# Minibinder replacements against a DNA methyltransferase

The target is methylated-DNA--protein-cysteine methyltransferase from Bacteroidota.

Target sequence: MNNTSLTDNTGFTDRYPWIFEKSSISSDKDAIINMTEIATPLGPMLAGATSKGVCLLEFTNRIRLEKEFTDLQNLLNAVMVAGRNSYLDQLENELTEYFEGKRKTFFVPLHTPGNDFSQAVWKTLQEIPYGKTCSYKEQAEMMNNPKAIRAIASTNGRNRLAIIVPCHRVIGSDGNMTGYAAGIDKKKWLLKFERNNSEIEEGYLF

Starting minibinder: MKIDFAMPNGEVISLEEAKKLVEEKKGATLTLLIDFVEEDADDPDNPESYILDDNIVKFKTVEELEAYAEKKKKEFEEENQ

Predicted complex (target, then binder):
Amino acid sequence: MNNTSLTDNTGFTDRYPWIFEKSSISSDKDAIINMTEIATPLGPMLAGATSKGVCLLEFTNRIRLEKEFTDLQNLLNAVMVAGRNSYLDQLENELTEYFEGKRKTFFVPLHTPGNDFSQAVWKTLQEIPYGKTCSYKEQAEMMNNPKAIRAIASTNGRNRLAIIVPCHRVIGSDGNMTGYAAGIDKKKWLLKFERNNSEIEEGYLF
Amino acid sequence: MKIDFAMPNGEVISLEEAKKLVEEKKGATLTLLIDFVEEDADDPDNPESYILDDNIVKFKTVEELEAYAEKKKKEFEEENQ
Repeated sequence: MNNTSLTDNTGFTDRYPWIFEKSSISSDKDAIINMTEIATPLGPMLAGATSKGVCLLEFTNRIRLEKEFTDLQNLLNAVMVAGRNSYLDQLENELTEYFEGKRKTFFVPLHTPGNDFSQAVWKTLQEIPYGKTCSYKEQAEMMNNPKAIRAIASTNGRNRLAIIVPCHRVIGSDGNMTGYAAGIDKKKWLLKFERNNSEIEEGYLF
Repeated sequence: MKIDFAMPNGEVISLEEAKKLVEEKKGATLTLLIDFVEEDADDPDNPESYILDDNIVKFKTVEELEAYAEKKKKEFEEENQ
């Protein structure tokens, strides 16, 4: 699958007109979210970045996709505009390396608006090693907050940065696959892919 | 459907505990959490059983908290019909 793509204003805007229907004069807004489509082996992903970093990376079949885009625009007081910036270029390069099995850690700067609790939860996700998994209970233990399991689980599902913030690495305590906004098949694929591209060592096994 | 609340640190408390907190402290900052099952889910690791509201809300009175909870309950029921 070709991961080198350029934003095509006529093509991209026509494929996802709903992204741009809240068009307004950019002078009314605090920020611009540059939007592009990135081809991956799991299908197209929609990526967005502000001047502070990548704020959006979602599979196109994500549940409630339009609401998530609207919420993000409101949260940042931003407008989505077809186009690229250097963060999106870096993101695409890093995703290409990830899907080639050559990258296990992302370095592209992230812009993840959210309250302090959400930020802490998404940070714990980034601490789950490539090719490993943990439970929501274990995630709560990482935060030293066992009474927060339900809030953590819900917050994992509000992650806007698929793959980079690896909510796909959280599974049920008994090893069962549980919810993933883009579907269980993609979650299974990502976990199998990461396992296959890491050395199997003592400790965590998928 | 059951309504609980999360404290700013994510700790989940019951609706009754939230009411007591608001009354005792003359207000509290909380986030509503919706539990789809009247009984807690058998597997606390199942995120599909819970929705944490996006909004952190400062409730000045128990009446404000109850009104907010009822509003959100109705919104969720309409959204999922």

All structures and binding outcomes here are computed predictions, and none comes from an experiment.

## The strands facing target Arg150 and Ala151

With Gly10Met in the binder, predicted binding comes out weaker than for the starting design, our baseline. Gly10, on the second strand, grazes target Phe117, Asn145, Lys147, Ala148 and Ala151. With methionine the binder cannot be placed reliably, which suggests there is little room here for a side chain.

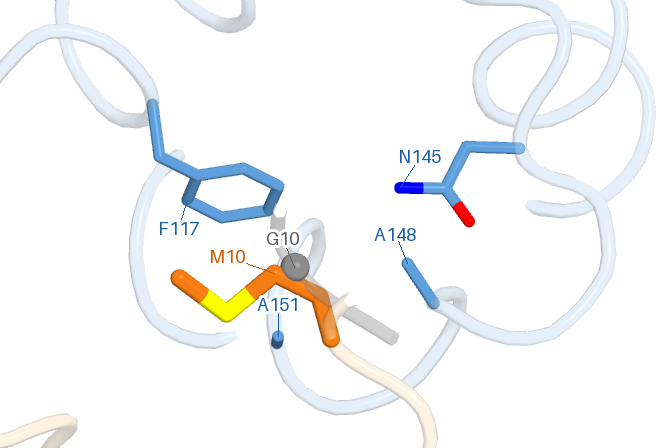
Gly10Met, with the old residue in gray, the new one in orange, and target Phe117, Asn145, Ala148 and Ala151 in blue. Dashes in these pictures mark polar contacts in a single prediction; some don't hold up in repeat predictions, and the text doesn't count them.

The Leu33Trp mutant shows a loss in computed affinity. Leu33, on the binder's third strand, rests against target Arg150, whereas the mutant has no convincing docked arrangement. Tryptophan can stack on arginine, but its indole is probably too large for this spot.

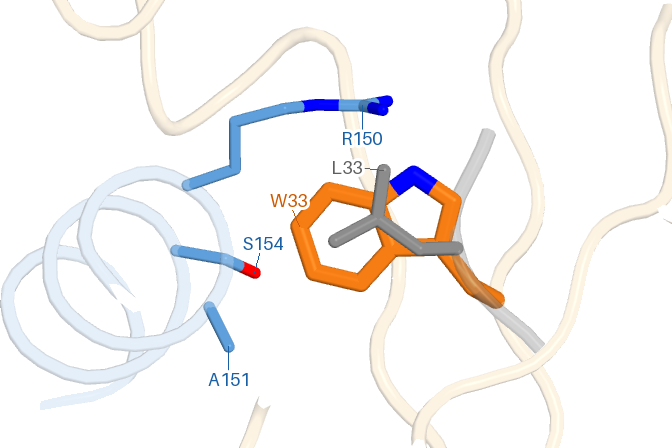
Leu33Trp beside target Arg150, Ala151 and Ser154.

The Gly10Val mutant is expected to bind less avidly than the baseline. Glycine's light contact around target Ala148 gives way to an uncertain placement. Valine is compact, but it branches next to the backbone and may also obstruct this close approach.

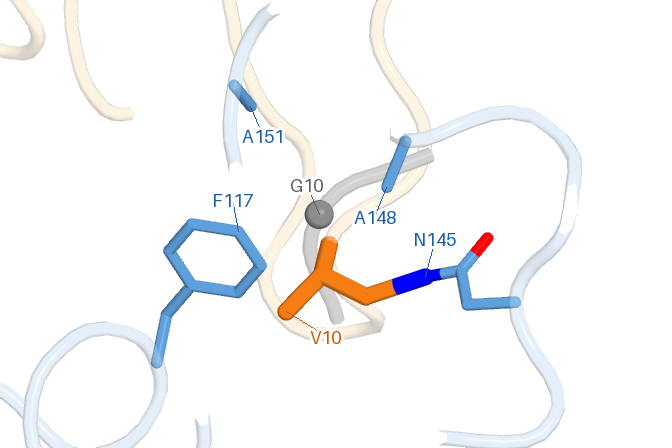
Gly10Val with target Phe117, Asn145, Ala148 and Ala151.

With Tyr50Phe, predicted binding holds about steady, and the baseline keeps tyrosine. On the binder's fourth strand, Tyr50 lies against target Arg150, and phenylalanine also reaches Ala153 and Ser154. Binder Leu52 gains packing with target Ser154, while binder Asp45 loses it with target Tyr136. The hydroxyl seems dispensable as long as the ring remains.

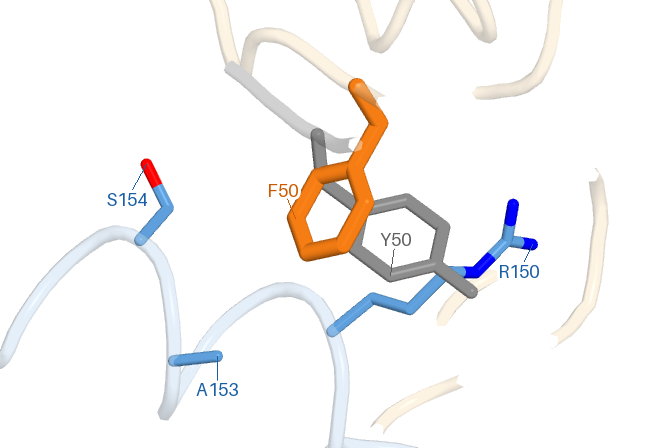
Tyr50Phe with target Arg150, Ala153 and Ser154.

For Gly10Leu, the computed verdict is detrimental. Where glycine skims the target around Phe117 and Ala151, leucine leaves the complex poorly defined. As with methionine and valine, crowding probably outweighs any hydrophobic contact on offer.

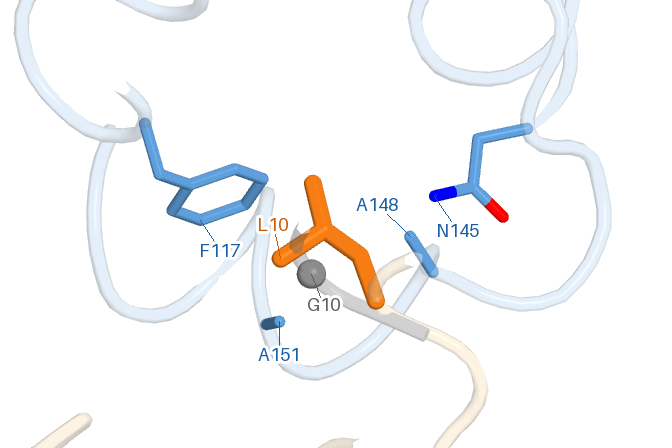
Gly10Leu with target Phe117, Asn145, Ala148 and Ala151.

With Leu52Gly, modelled binding comes out about equal to the baseline, so leucine stays. This fourth-strand residue touches target Ala151 and hydrogen-bonds through its backbone to target Ser154. Glycine gives up the packing but keeps that bond and adds another to target Arg158. The main chain may therefore matter more than the side chain here.

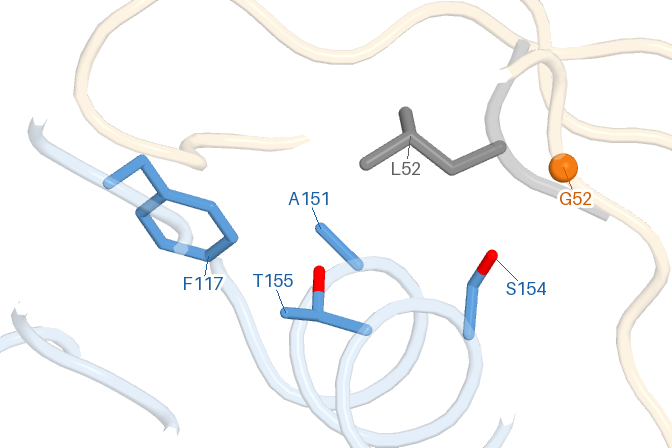
Leu52Gly with target Phe117, Ala151, Ser154 and Thr155.

The Gly10Asn mutant shows essentially no change in predicted affinity and is not carried forward. The binder, however, docks differently. Asn10 leaves glycine's neighbours behind, hydrogen-bonds to the backbone of target Asn61, Ala181 and Gly183, and sits against target Ile63, Ala182 and Gly183. The result is thus no evidence that asparagine fits the original site.

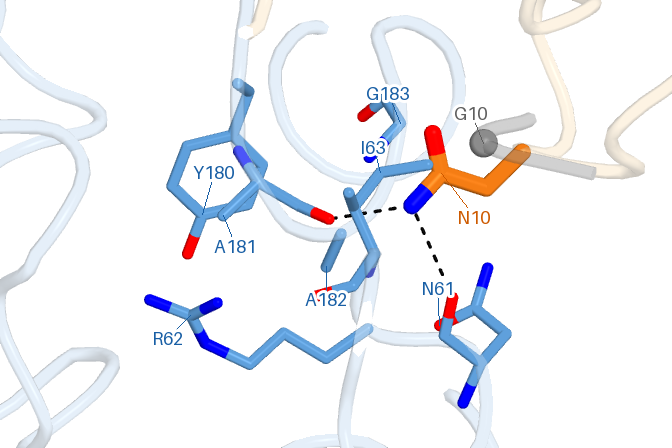
Gly10Asn, with the old binder laid onto the new pose, near target Asn61, Ile63, Ala181, Ala182 and Gly183.

The Asp35Tyr mutant is predicted to bind more avidly and becomes the baseline. On the binder's third strand, a salt bridge to target Arg150 is exchanged for aromatic packing against it. That arginine now pairs with binder Asp42 and loses its bridge to binder Asp4, its contact with binder Val12 and its proximity to the like-charged binder Lys2. Binder Pro44 also settles against target Ile149 and Arg150. A flat ring suits arginine's planar guanidinium, though the benefit may come from the whole rearrangement.

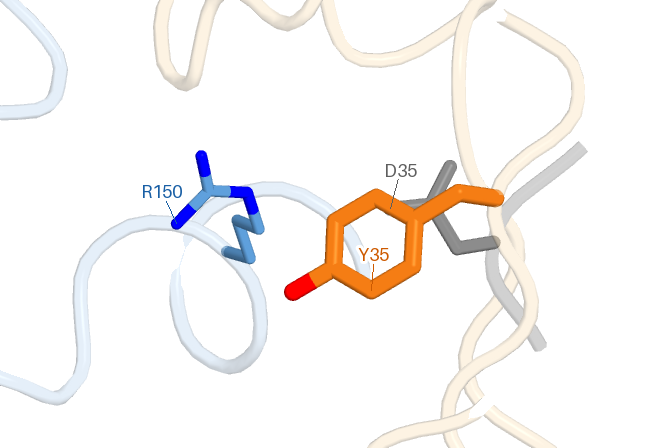
Asp35Tyr beside target Arg150.

## Around target Ser154 and Arg158

With Asp54Thr, predicted binding weakens sharply. Asp54, in a binder loop, forms salt bridges with target Lys67 and Arg158, despite lying near target Asp71. Neutral threonine cannot form those bridges, and no dependable complex emerges. The attraction to the basic pair apparently outweighs repulsion from the nearby acid.

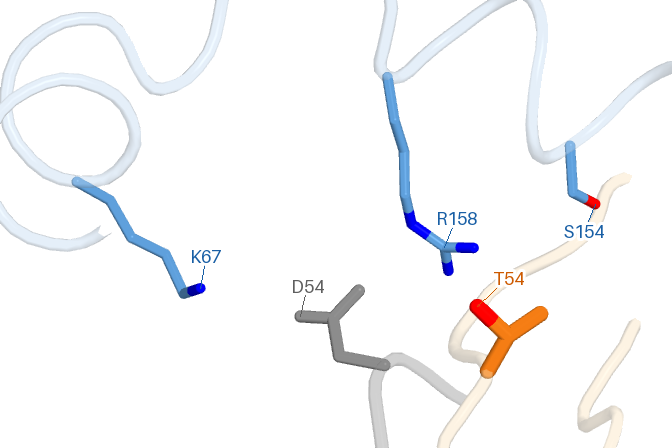
Asp54Thr, laid onto the earlier design's pose, with target Lys67, Ser154 and Arg158.

The Ile51Gln replacement is computed to be beneficial and joins Tyr35 in the baseline. Ile51, on the binder's fourth strand, has no persistent target contact, and glutamine only brushes target Ser154 and Arg158. Nearby, binder Asp45 trades a hydrogen bond to the backbone of target Tyr136 for bonds to Ser173 and Thr178. Binder Glu48 meets target Gly179, and binder Leu52 loses packing with target Ser154. An amide suits these polar surroundings, but the gain may be indirect, through the seating of the loop.

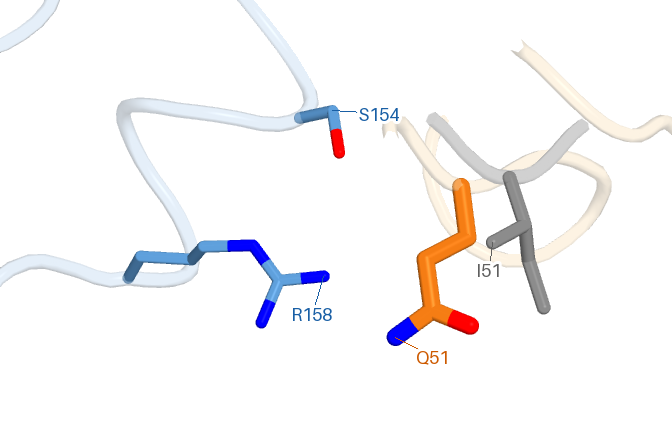
Ile51Gln with target Ser154 and Arg158.

With Leu52Tyr, predicted binding comes out far weaker than for the baseline. Binder Leu52 sits on target Ala151, its backbone now bonded to both Ser154 and Arg158, but the mutant finds no trustworthy fit. Since glycine is tolerated, the likely problem is bulk, with the ring holding the backbone away from its partners.

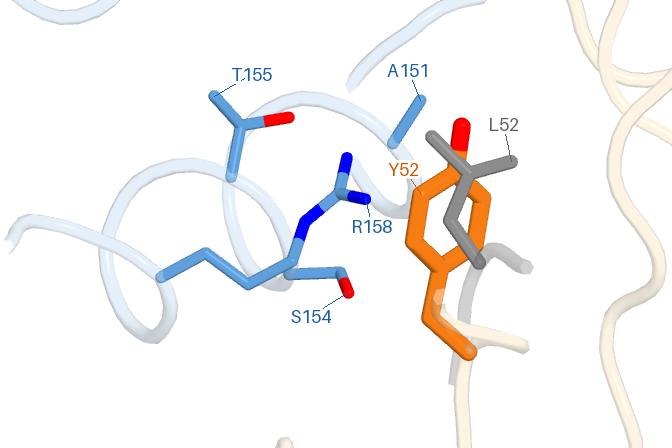
Leu52Tyr with target Ala151, Ser154, Thr155 and Arg158.

## Beside target Ala151 and Asn115

The Ala6Met mutant shows a large loss in computed affinity. Ala6, on the binder's first strand, just reaches target Ala151, and with methionine the docking becomes uncertain. As at binder position 10, a light contact may mark a gap too narrow for a long side chain.

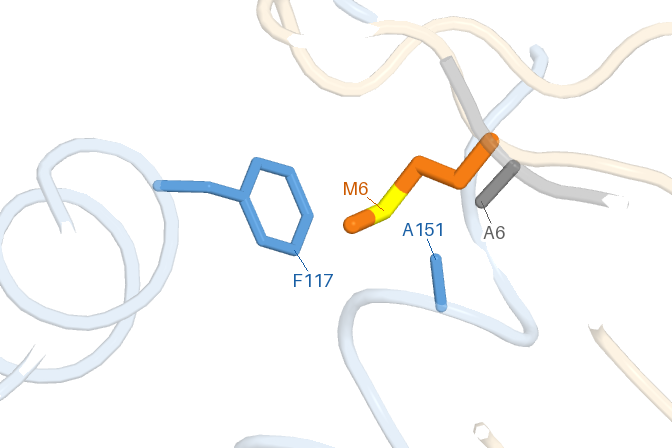
Ala6Met with target Phe117 and Ala151.

The Ile56Gln mutant is expected to bind more avidly, and the baseline takes on the replacement. In this binder loop, isoleucine leans on target Asn115, while glutamine makes only glancing contact. A polar side chain may be more comfortable beside asparagine, but the contacts alone do not explain the gain.

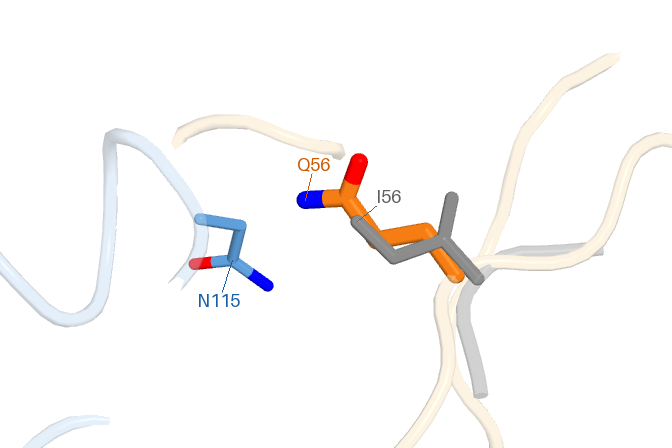
Ile56Gln beside target Asn115.

## The binder's fourth strand

With Tyr50Gln, modelled binding weakens greatly. The baseline's ring covers target Arg150 and Ala153, whereas glutamine scarcely reaches Ser154. Binder Pro44 loses contact with target Arg150, binder Leu52 loses its backbone bond to target Arg158, and binder Asp45 shifts its packing from target Gly172 to Tyr136. Taken with the tolerated phenylalanine, this suggests that the ring both supplies packing and supports neighbouring contacts.

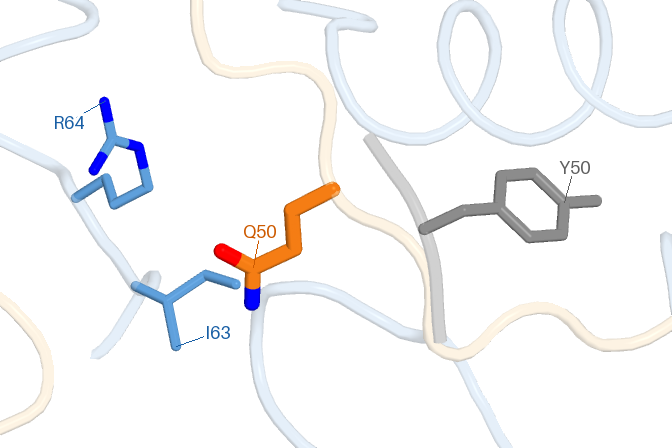
Tyr50Gln, with the old binder laid onto the new pose, and target Ile63 and Arg64.

For Gln51Asp, the predicted verdict is strongly detrimental, so glutamine stays. Aspartate turns light contacts into a hydrogen bond with target Ser154 and a salt bridge with target Arg158, and binder Asp45 is no longer close to the like-charged target Asp174. All of this looks favorable and does not explain the loss. One possibility is the cost of stripping water from another carboxylate in the vicinity of binder Asp54.

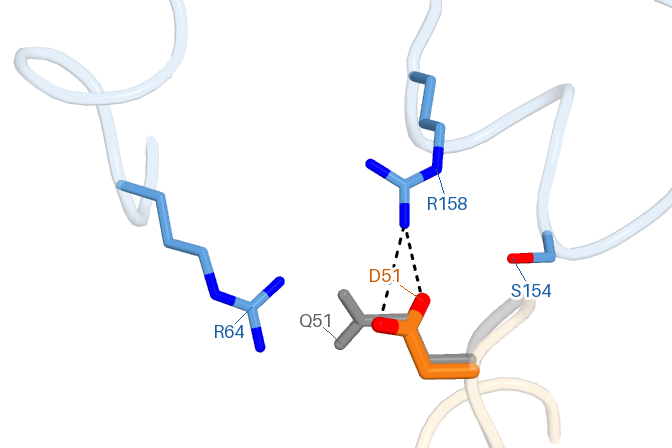
Gln51Asp with target Arg64, Ser154 and Arg158.

## The whole interface

The best design carries Asp35Tyr, Ile51Gln and Ile56Gln. It is predicted to bind far better than the starting design, with a confidently modelled interface.

Final minibinder: MKIDFAMPNGEVISLEEAKKLVEEKKGATLTLLIYFVEEDADDPDNPESYQLDDNQVKFKTVEELEAYAEKKKKEFEEENQ

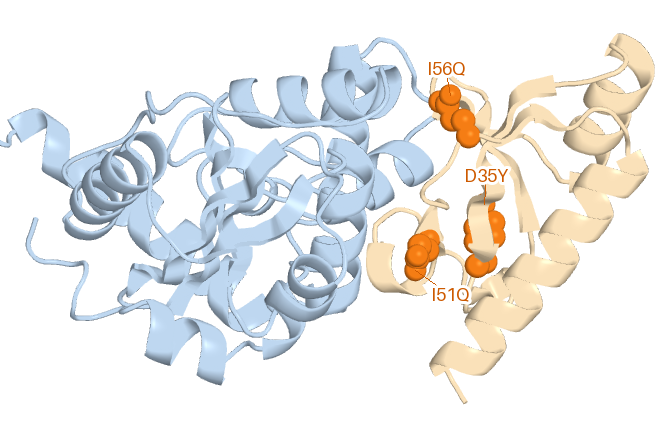
The final complex, with the target in pale blue, the binder in pale orange, and side chains that differ from the start as orange spheres.

The predictions favor a binder that surrounds target Arg150 with packing surfaces: leucine at position 33, tyrosine at 35 and an aromatic ring at 50, accompanied by binder Pro44 and a salt bridge from Asp42. They also favor aspartate at binder position 54 to pair with target Lys67 and Arg158, and a backbone at 52 that can reach target Ser154 and Arg158. At binder positions 51 and 56, neutral, polar glutamine is preferred to isoleucine.

They disfavor added bulk at binder positions 6, 10, 33 and 52, where the binder approaches target Arg150 and Ala151. They also argue against losing the ring at 50 or the charge at 54, and against aspartate at 51, however attractive its modelled salt bridge looks.